Designing a minibinder against a Staphylococcus epidermidis integrase-like protein

The target, a phage integrase SAM-like domain-containing protein: MLLKNESSLASWIDKYLEVYRKDKISNSTYQNELFIKNRILRYFGKVLIKDITPIMYQQFLNWLKEENYARSTANQSRLLLNNVLKKAYMQGAIETNLSTDCMLPYYKPQKNTMVRSK

The starting binder, 91 residues long: SDYEGLSEDERRKKLSFEATTEFLEKNPELSPLAAIAEENPGFSFAEVLAYFMENGGTGELGEMLKDLEVQDRIMNRWNDFYDDFKERKAQ

The site on the target is largely helical. One stretch runs from Asn27, Ser28, Gln31 and Asn32 through the aromatic Phe35 to Asn38, Arg39 and Arg42. Another runs from Glu67 through a loop bearing Tyr69 and Ala70 to Ser72, Thr73 and Gln76. The binder's helix 3 lies against the target's residues 27 to 35, while its helix 5 extends from the target's Phe35 across the arginines to the second stretch.

All structures and binding effects here are inferred by computation, not observed in experiments. Each candidate carries replacements in the binder and is compared with the template, the best design up to that point.

1. A46M gives a large predicted loss. The binder's Ala46, in helix 3, nestles against the target's Gln31, Asn32 and Phe35, and with methionine there the complex cannot be modelled reliably. A spot that fits a methyl group probably has no room for a long side chain. The template stays.

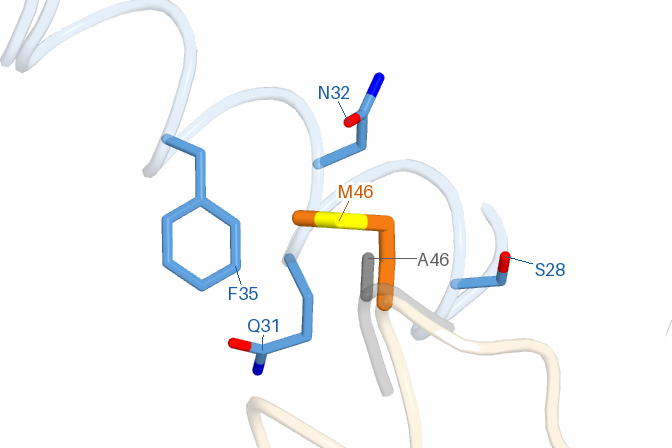
A46M overlaid on the template's pose near the target's Gln31, Asn32 and Phe35, with the old side chain gray, the new one orange and target residues blue. Here and below, any dashes link polar atoms that lie close in one sampled model; the text follows the consensus of the predictions, so the two can differ.

2. E47D ranks far lower and is set aside. The binder's Glu47, also in helix 3, hydrogen-bonds to the target's Asn27 and rests against Asn27 and Ser28. Aspartate keeps the charge but is one carbon shorter, and no dependable binding arrangement emerges. Reach seems to matter here, so even a conservative replacement can be costly.

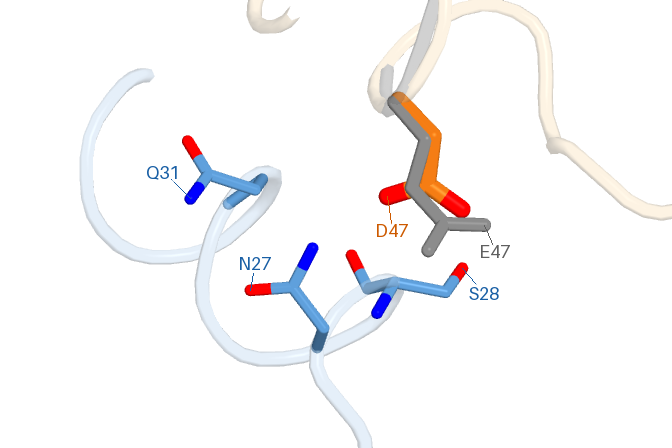
E47D overlaid on the template's pose beside the target's Asn27, Ser28 and Gln31.

3. L49V, M53K and R73H together are predicted to diminish binding sharply. The binder's Leu49 and Met53 cover the target's Phe35, while its Arg73, in helix 5, forms a salt bridge with the target's Glu67 and leans on Tyr69. Valine offers less hydrophobic surface, lysine brings charge to an aromatic ring, and histidine is shorter than arginine and mostly neutral. The docking becomes uncertain, any of these could be responsible, and none is kept.

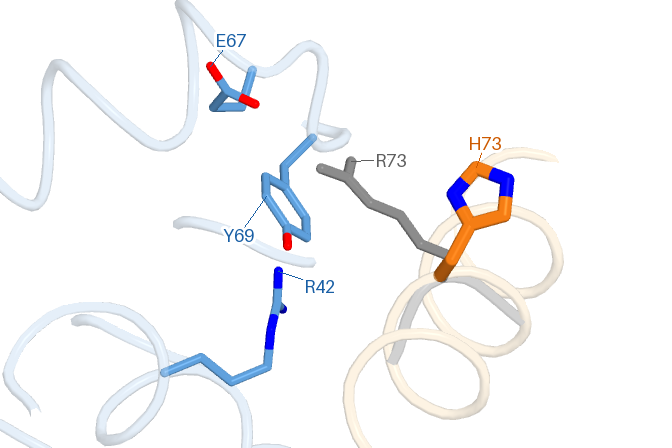
R73H overlaid on the template's pose among the target's Arg42, Glu67 and Tyr69.

4. F17Y, S44A and N76D bring a large predicted gain. Binder position 17, in helix 1, makes no lasting contact before or after. The binder's loop residue 44 still hydrogen-bonds to the target's Ser28, now through its backbone, and the binder's Glu47 adds a hydrogen bond to that serine. In helix 5, Asp76 does what asparagine did, lying against the target's Tyr69 and Thr73 and hydrogen-bonding to Thr73 and the Ala70 backbone. The binder's Arg73 also no longer sits close to the like-charged Arg42 of the target. These shifts may all help, but no single replacement can be credited. This candidate becomes the template.

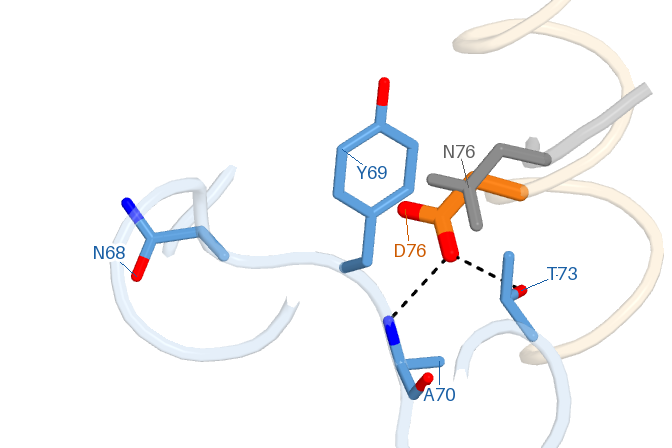
N76D with the target's Asn68, Tyr69, Ala70 and Thr73.

5. For M53L with Q71F, the predicted effect is strongly negative. The binder's Met53 lies on the target's Phe35, and its Gln71 only grazes Phe35 and Asn38. More hydrophobic surface might seem to suit an aromatic neighbor, yet the candidate finds no convincing placement. Branched leucine or bulky phenylalanine may simply be the wrong shape. The template is unchanged.

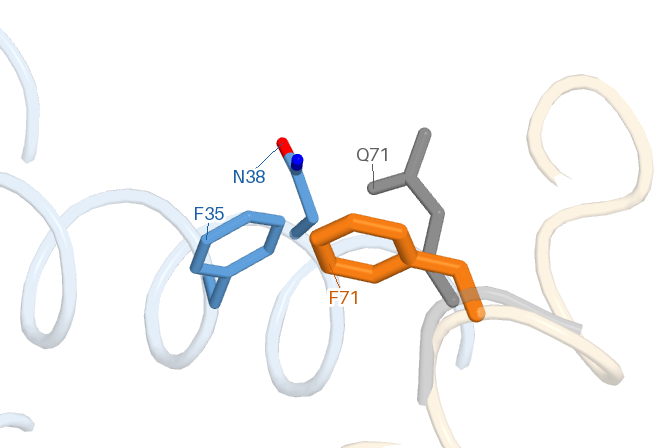
Q71F overlaid on the template's pose next to the target's Phe35 and Asn38.

6. E18D with D83E ranks higher. Binder position 18, in helix 1, has no steady contact with the target in either form. Late in helix 5, Asp83 hydrogen-bonds to the target's Ser72, whereas the longer Glu83 rests against it. The backbone of the binder's Asn79 now hydrogen-bonds to that serine, and the binder's Gln71 settles onto the target's Phe35. Helix 5 may be better seated, though the replacements are not tested separately. Both pass into the template.

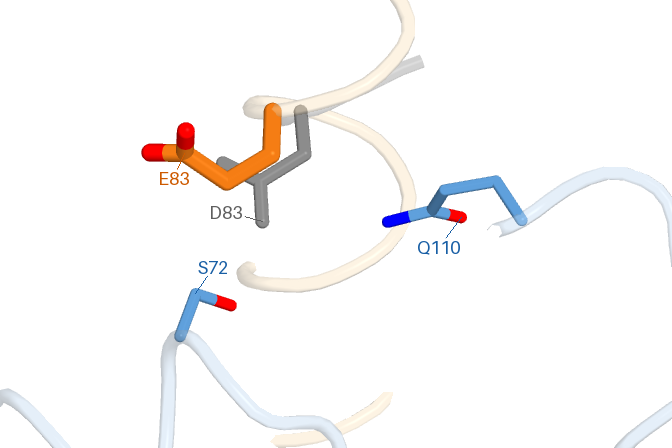
D83E with the target's Ser72 and Gln110.

7. E69D produces a predicted loss and is dropped. Like the glutamate before it, the binder's Asp69 in helix 5 touches the target's Arg42 and forms a salt bridge with it. However, the binder's Gln71 loses its packing against the target's Phe35. Perhaps the shorter side chain shifts the helix slightly, at a cost elsewhere.

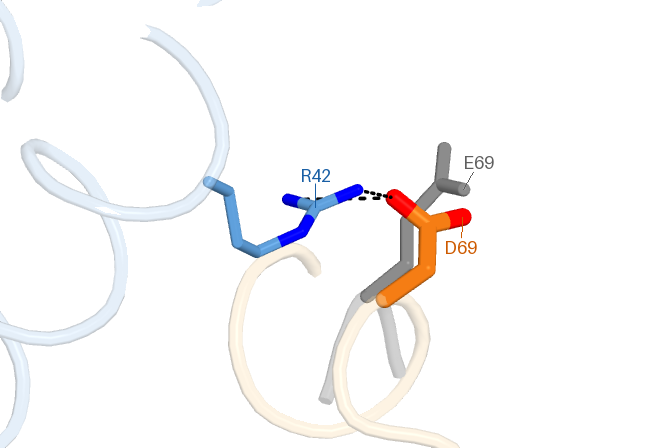
E69D beside the target's Arg42.

8. A46S, E47Q and E83P rank far lower as a group, with no trustworthy model of the complex. Serine puts a hydroxyl into the close fit of the binder's Ala46 against the target's Gln31, Asn32 and Phe35. Glutamine removes the charge from the binder's Glu47, which hydrogen-bonds to the target's Asn27 and Ser28. Proline could distort helix 5 where it meets the target's Ser72. These possibilities cannot be told apart, and the template stands.

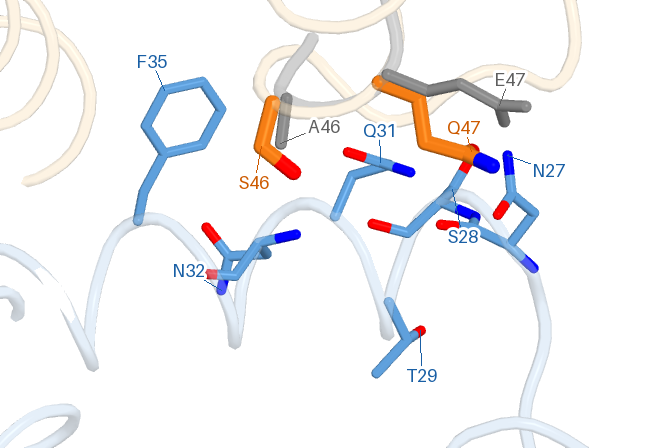
E47Q and A46S overlaid on the template's pose near the target's Asn27, Ser28, Gln31, Asn32 and Phe35.

9. Combining E69V with D80K leads to a large predicted loss. In the template, the binder's Glu69 pairs with the target's Arg42, and its Asp80 rests on the target's Ala70. Valine is short and a poor helix former, while lysine reverses the charge at position 80. Either might explain why the binder no longer docks convincingly, and neither is carried forward.

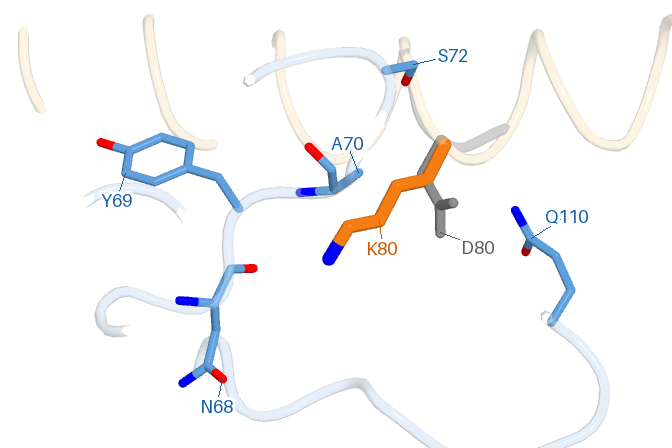
D80K overlaid on the template's pose near the target's Tyr69, Ala70 and Ser72.

10. G42Q, A46F and N79T are together predicted to diminish binding greatly. The binder's loop residue Gly42 only brushes the target's Ser28, while its Asn79 hydrogen-bonds to the target's Ser72, Thr73 and Gln76, a network that threonine may not reproduce. Phenylalanine is much larger than the binder's Ala46. Given the result with methionine, crowding there is a likely contributor to the unresolved docking, though it is not isolated. The template remains.

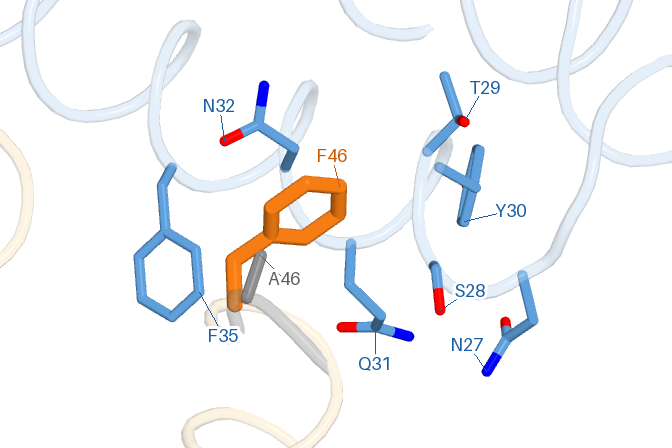
A46F overlaid on the template's pose among the target's Ser28, Gln31, Asn32 and Phe35.

11. R73E with E83D ranks far lower and is discarded. The binder's Arg73 engages both the side chain and the backbone of the target's Glu67, so glutamate would set acid against acid. No reliable complex is predicted. Earlier templates docked with Asp83 beside the target's Ser72, which makes the charge reversal the likelier cause, although giving up Glu83 may add to it.

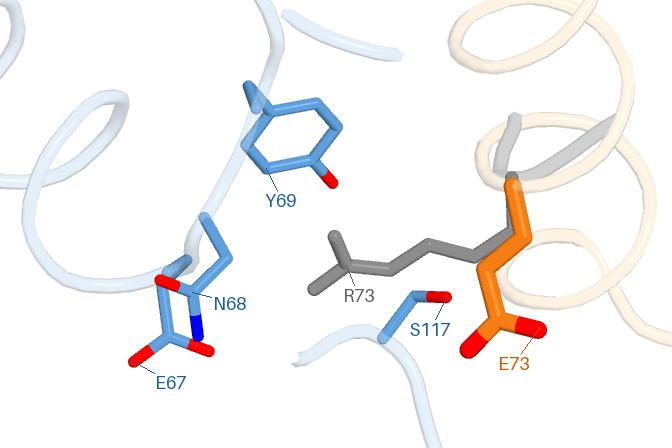
R73E overlaid on the template's pose beside the target's Glu67, Asn68 and Tyr69.

12. The predicted effect of D72Y with R73E is strongly negative. The binder's Asp72, in helix 5, forms salt bridges with the target's Arg39 and Arg42 and hydrogen-bonds to Tyr69. Tyrosine exchanges that compact acid for a large neutral ring, while R73E again reverses the charge facing the target's Glu67. The binder's placement becomes doubtful, the blame cannot be divided, and the template holds.

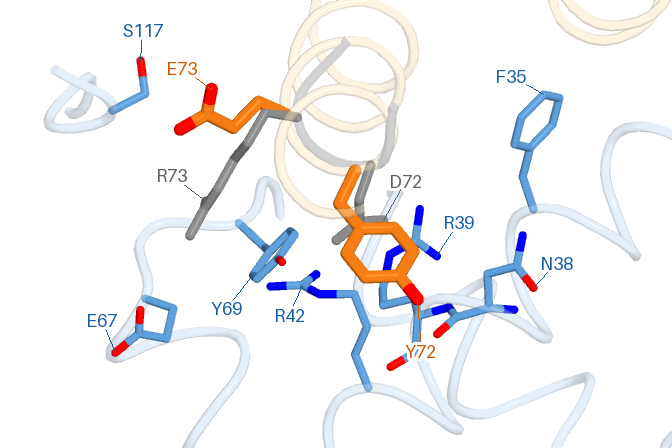
D72Y and R73E overlaid on the template's pose near the target's Arg39, Arg42, Glu67 and Tyr69.

13. D72W causes a large predicted loss and is not kept. Here the binder's Asp72 is the only residue changed, and that suffices to leave the complex without a credible arrangement. Tryptophan cannot form a salt bridge and probably crowds the target's Arg39 and Tyr69. Tyrosine shares both drawbacks, suggesting that this position needs a small acid.

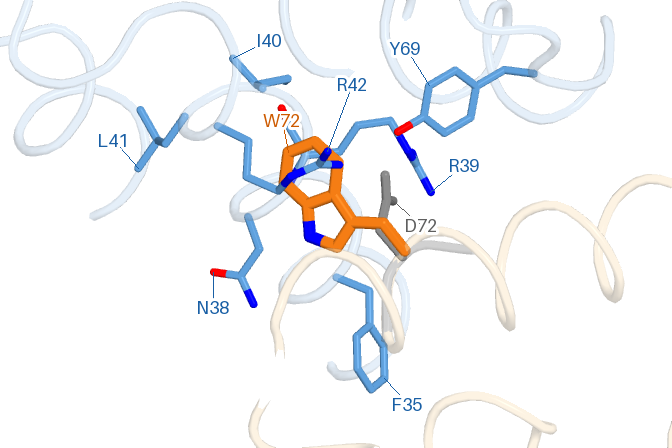
D72W overlaid on the template's pose among the target's Phe35, Arg39, Arg42 and Tyr69.

14. A50N with E83R ranks far lower. In helix 3, the binder's Ala50 touches the target's Gln31, and asparagine adds a hydrogen bond to it and contact with Phe35. The binder's Ala44 also comes to rest on the target's Ser28. In helix 5, however, Arg83 hardly reaches the target's Ser72, and the backbone of the binder's Asn79 loses its hydrogen bond to that serine. Loosening at this end may outweigh the new contacts, but the contacts alone do not explain so large a drop. The template stays.

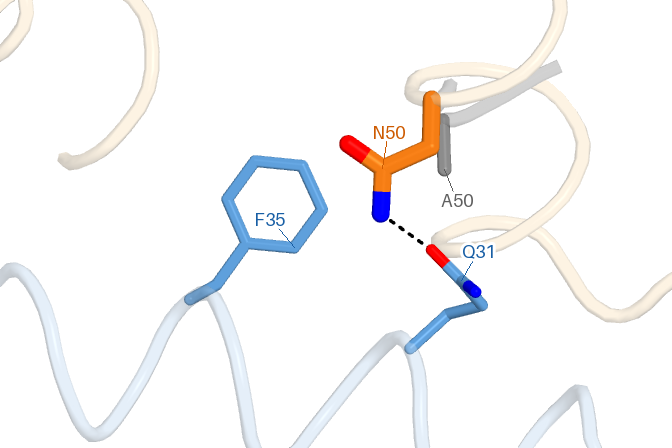
A50N with the target's Gln31 and Phe35.

15. E69R is predicted to boost binding. The binder's Arg69 still packs against the target's Arg42, but the glutamate's salt bridge is gone and like charges are now neighbors. The contacts do not explain the gain. One inference consistent with the aspartate and valine candidates is that a long, helix-friendly side chain matters more here than negative charge. Arg69 joins the template.

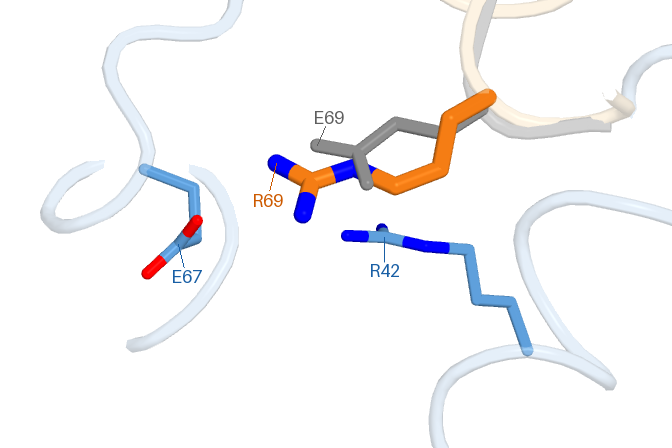
E69R with the target's Arg42 and Glu67.

16. L49Q, M75A and D80I give a large predicted loss, and the binder's position on the target becomes uncertain. Its Leu49 and Met75 meet the target's Phe35 from helices 3 and 5. Glutamine makes the first polar and alanine shortens the second, probably leaving the ring poorly covered. Isoleucine also removes the acid beside the target's Ala70. Their separate costs are unknown, and none is retained.

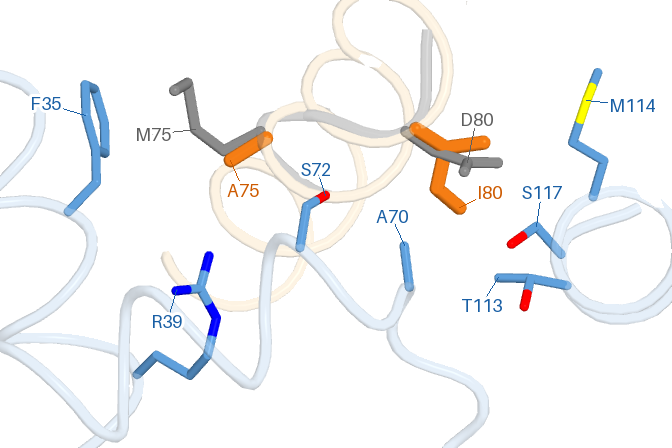
M75A and D80I overlaid on the template's pose near the target's Phe35, Arg39, Ala70 and Ser72.

17. E87D leaves predicted binding essentially unchanged. Neither acid at this position, toward the end of the binder's helix 5, keeps up a contact with the target. The salt bridge between the binder's Arg73 and the target's Glu67 disappears, hinting that this pairing alone is not decisive. The template is retained.

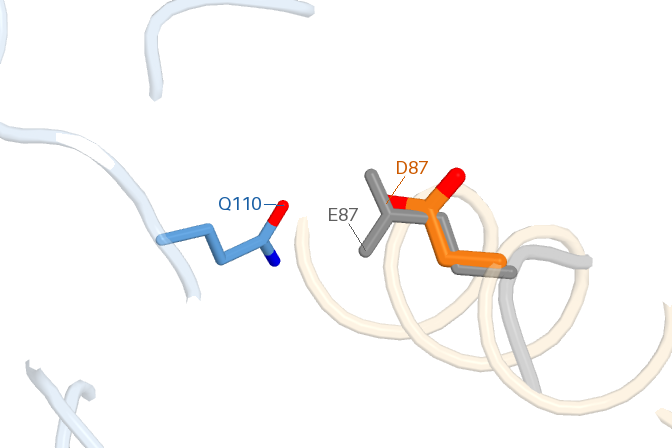
E87D with the target's Gln110.

The best design is candidate 15, which carries F17Y, E18D, S44A, E69R, N76D and D83E. It ranks far higher than the starting binder, and its interface is predicted with confidence.

Its sequence: SDYEGLSEDERRKKLSYDATTEFLEKNPELSPLAAIAEENPGFAFAEVLAYFMENGGTGELGEMLKDLRVQDRIMDRWNDFYEDFKERKAQ

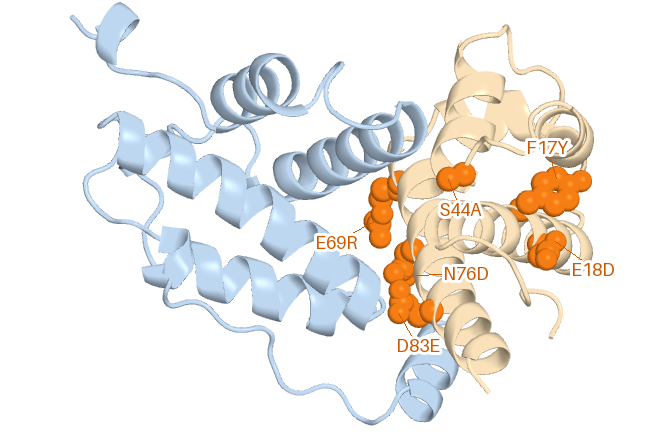
The whole final complex, with the target pale blue, the binder pale orange and side chains that differ from the start shown as orange spheres.

The predictions favor a binder that surrounds the target's Phe35 closely and meets the polar residues on either side with side chains of suitable length. The binder's Leu49, Met53, Gln71 and Met75 cover the ring, although their importance is inferred only from combined replacements. Alanine suits binder positions 46 and 50, against the target's Gln31. Binder position 47 needs the reach of glutamate to hydrogen-bond with the target's Asn27 and Ser28, supported by the backbone of the binder's Ala44.

Along helix 5, the predictions favor a compact acid at position 72, facing the target's Arg39 and Tyr69, and arginine at 73, facing Glu67. Position 69 prefers a long side chain against the target's Arg42, with arginine ranking above glutamate. The binder's Asp76 and Asn79 supply hydrogen bonds around the target's Ala70, Ser72, Thr73 and Gln76, while its Asp80 and Glu83 rest against the target's Ala70 and Ser72.

The clearest things to avoid, each a predicted loss on its own, are a long side chain at binder position 46, shortening the acid at 47 or 69, and a bulky aromatic at 72. Combined replacements also caution against thinning the hydrophobic cover on the target's Phe35, placing an acid at binder position 73, and putting a positive charge at 80 or 83.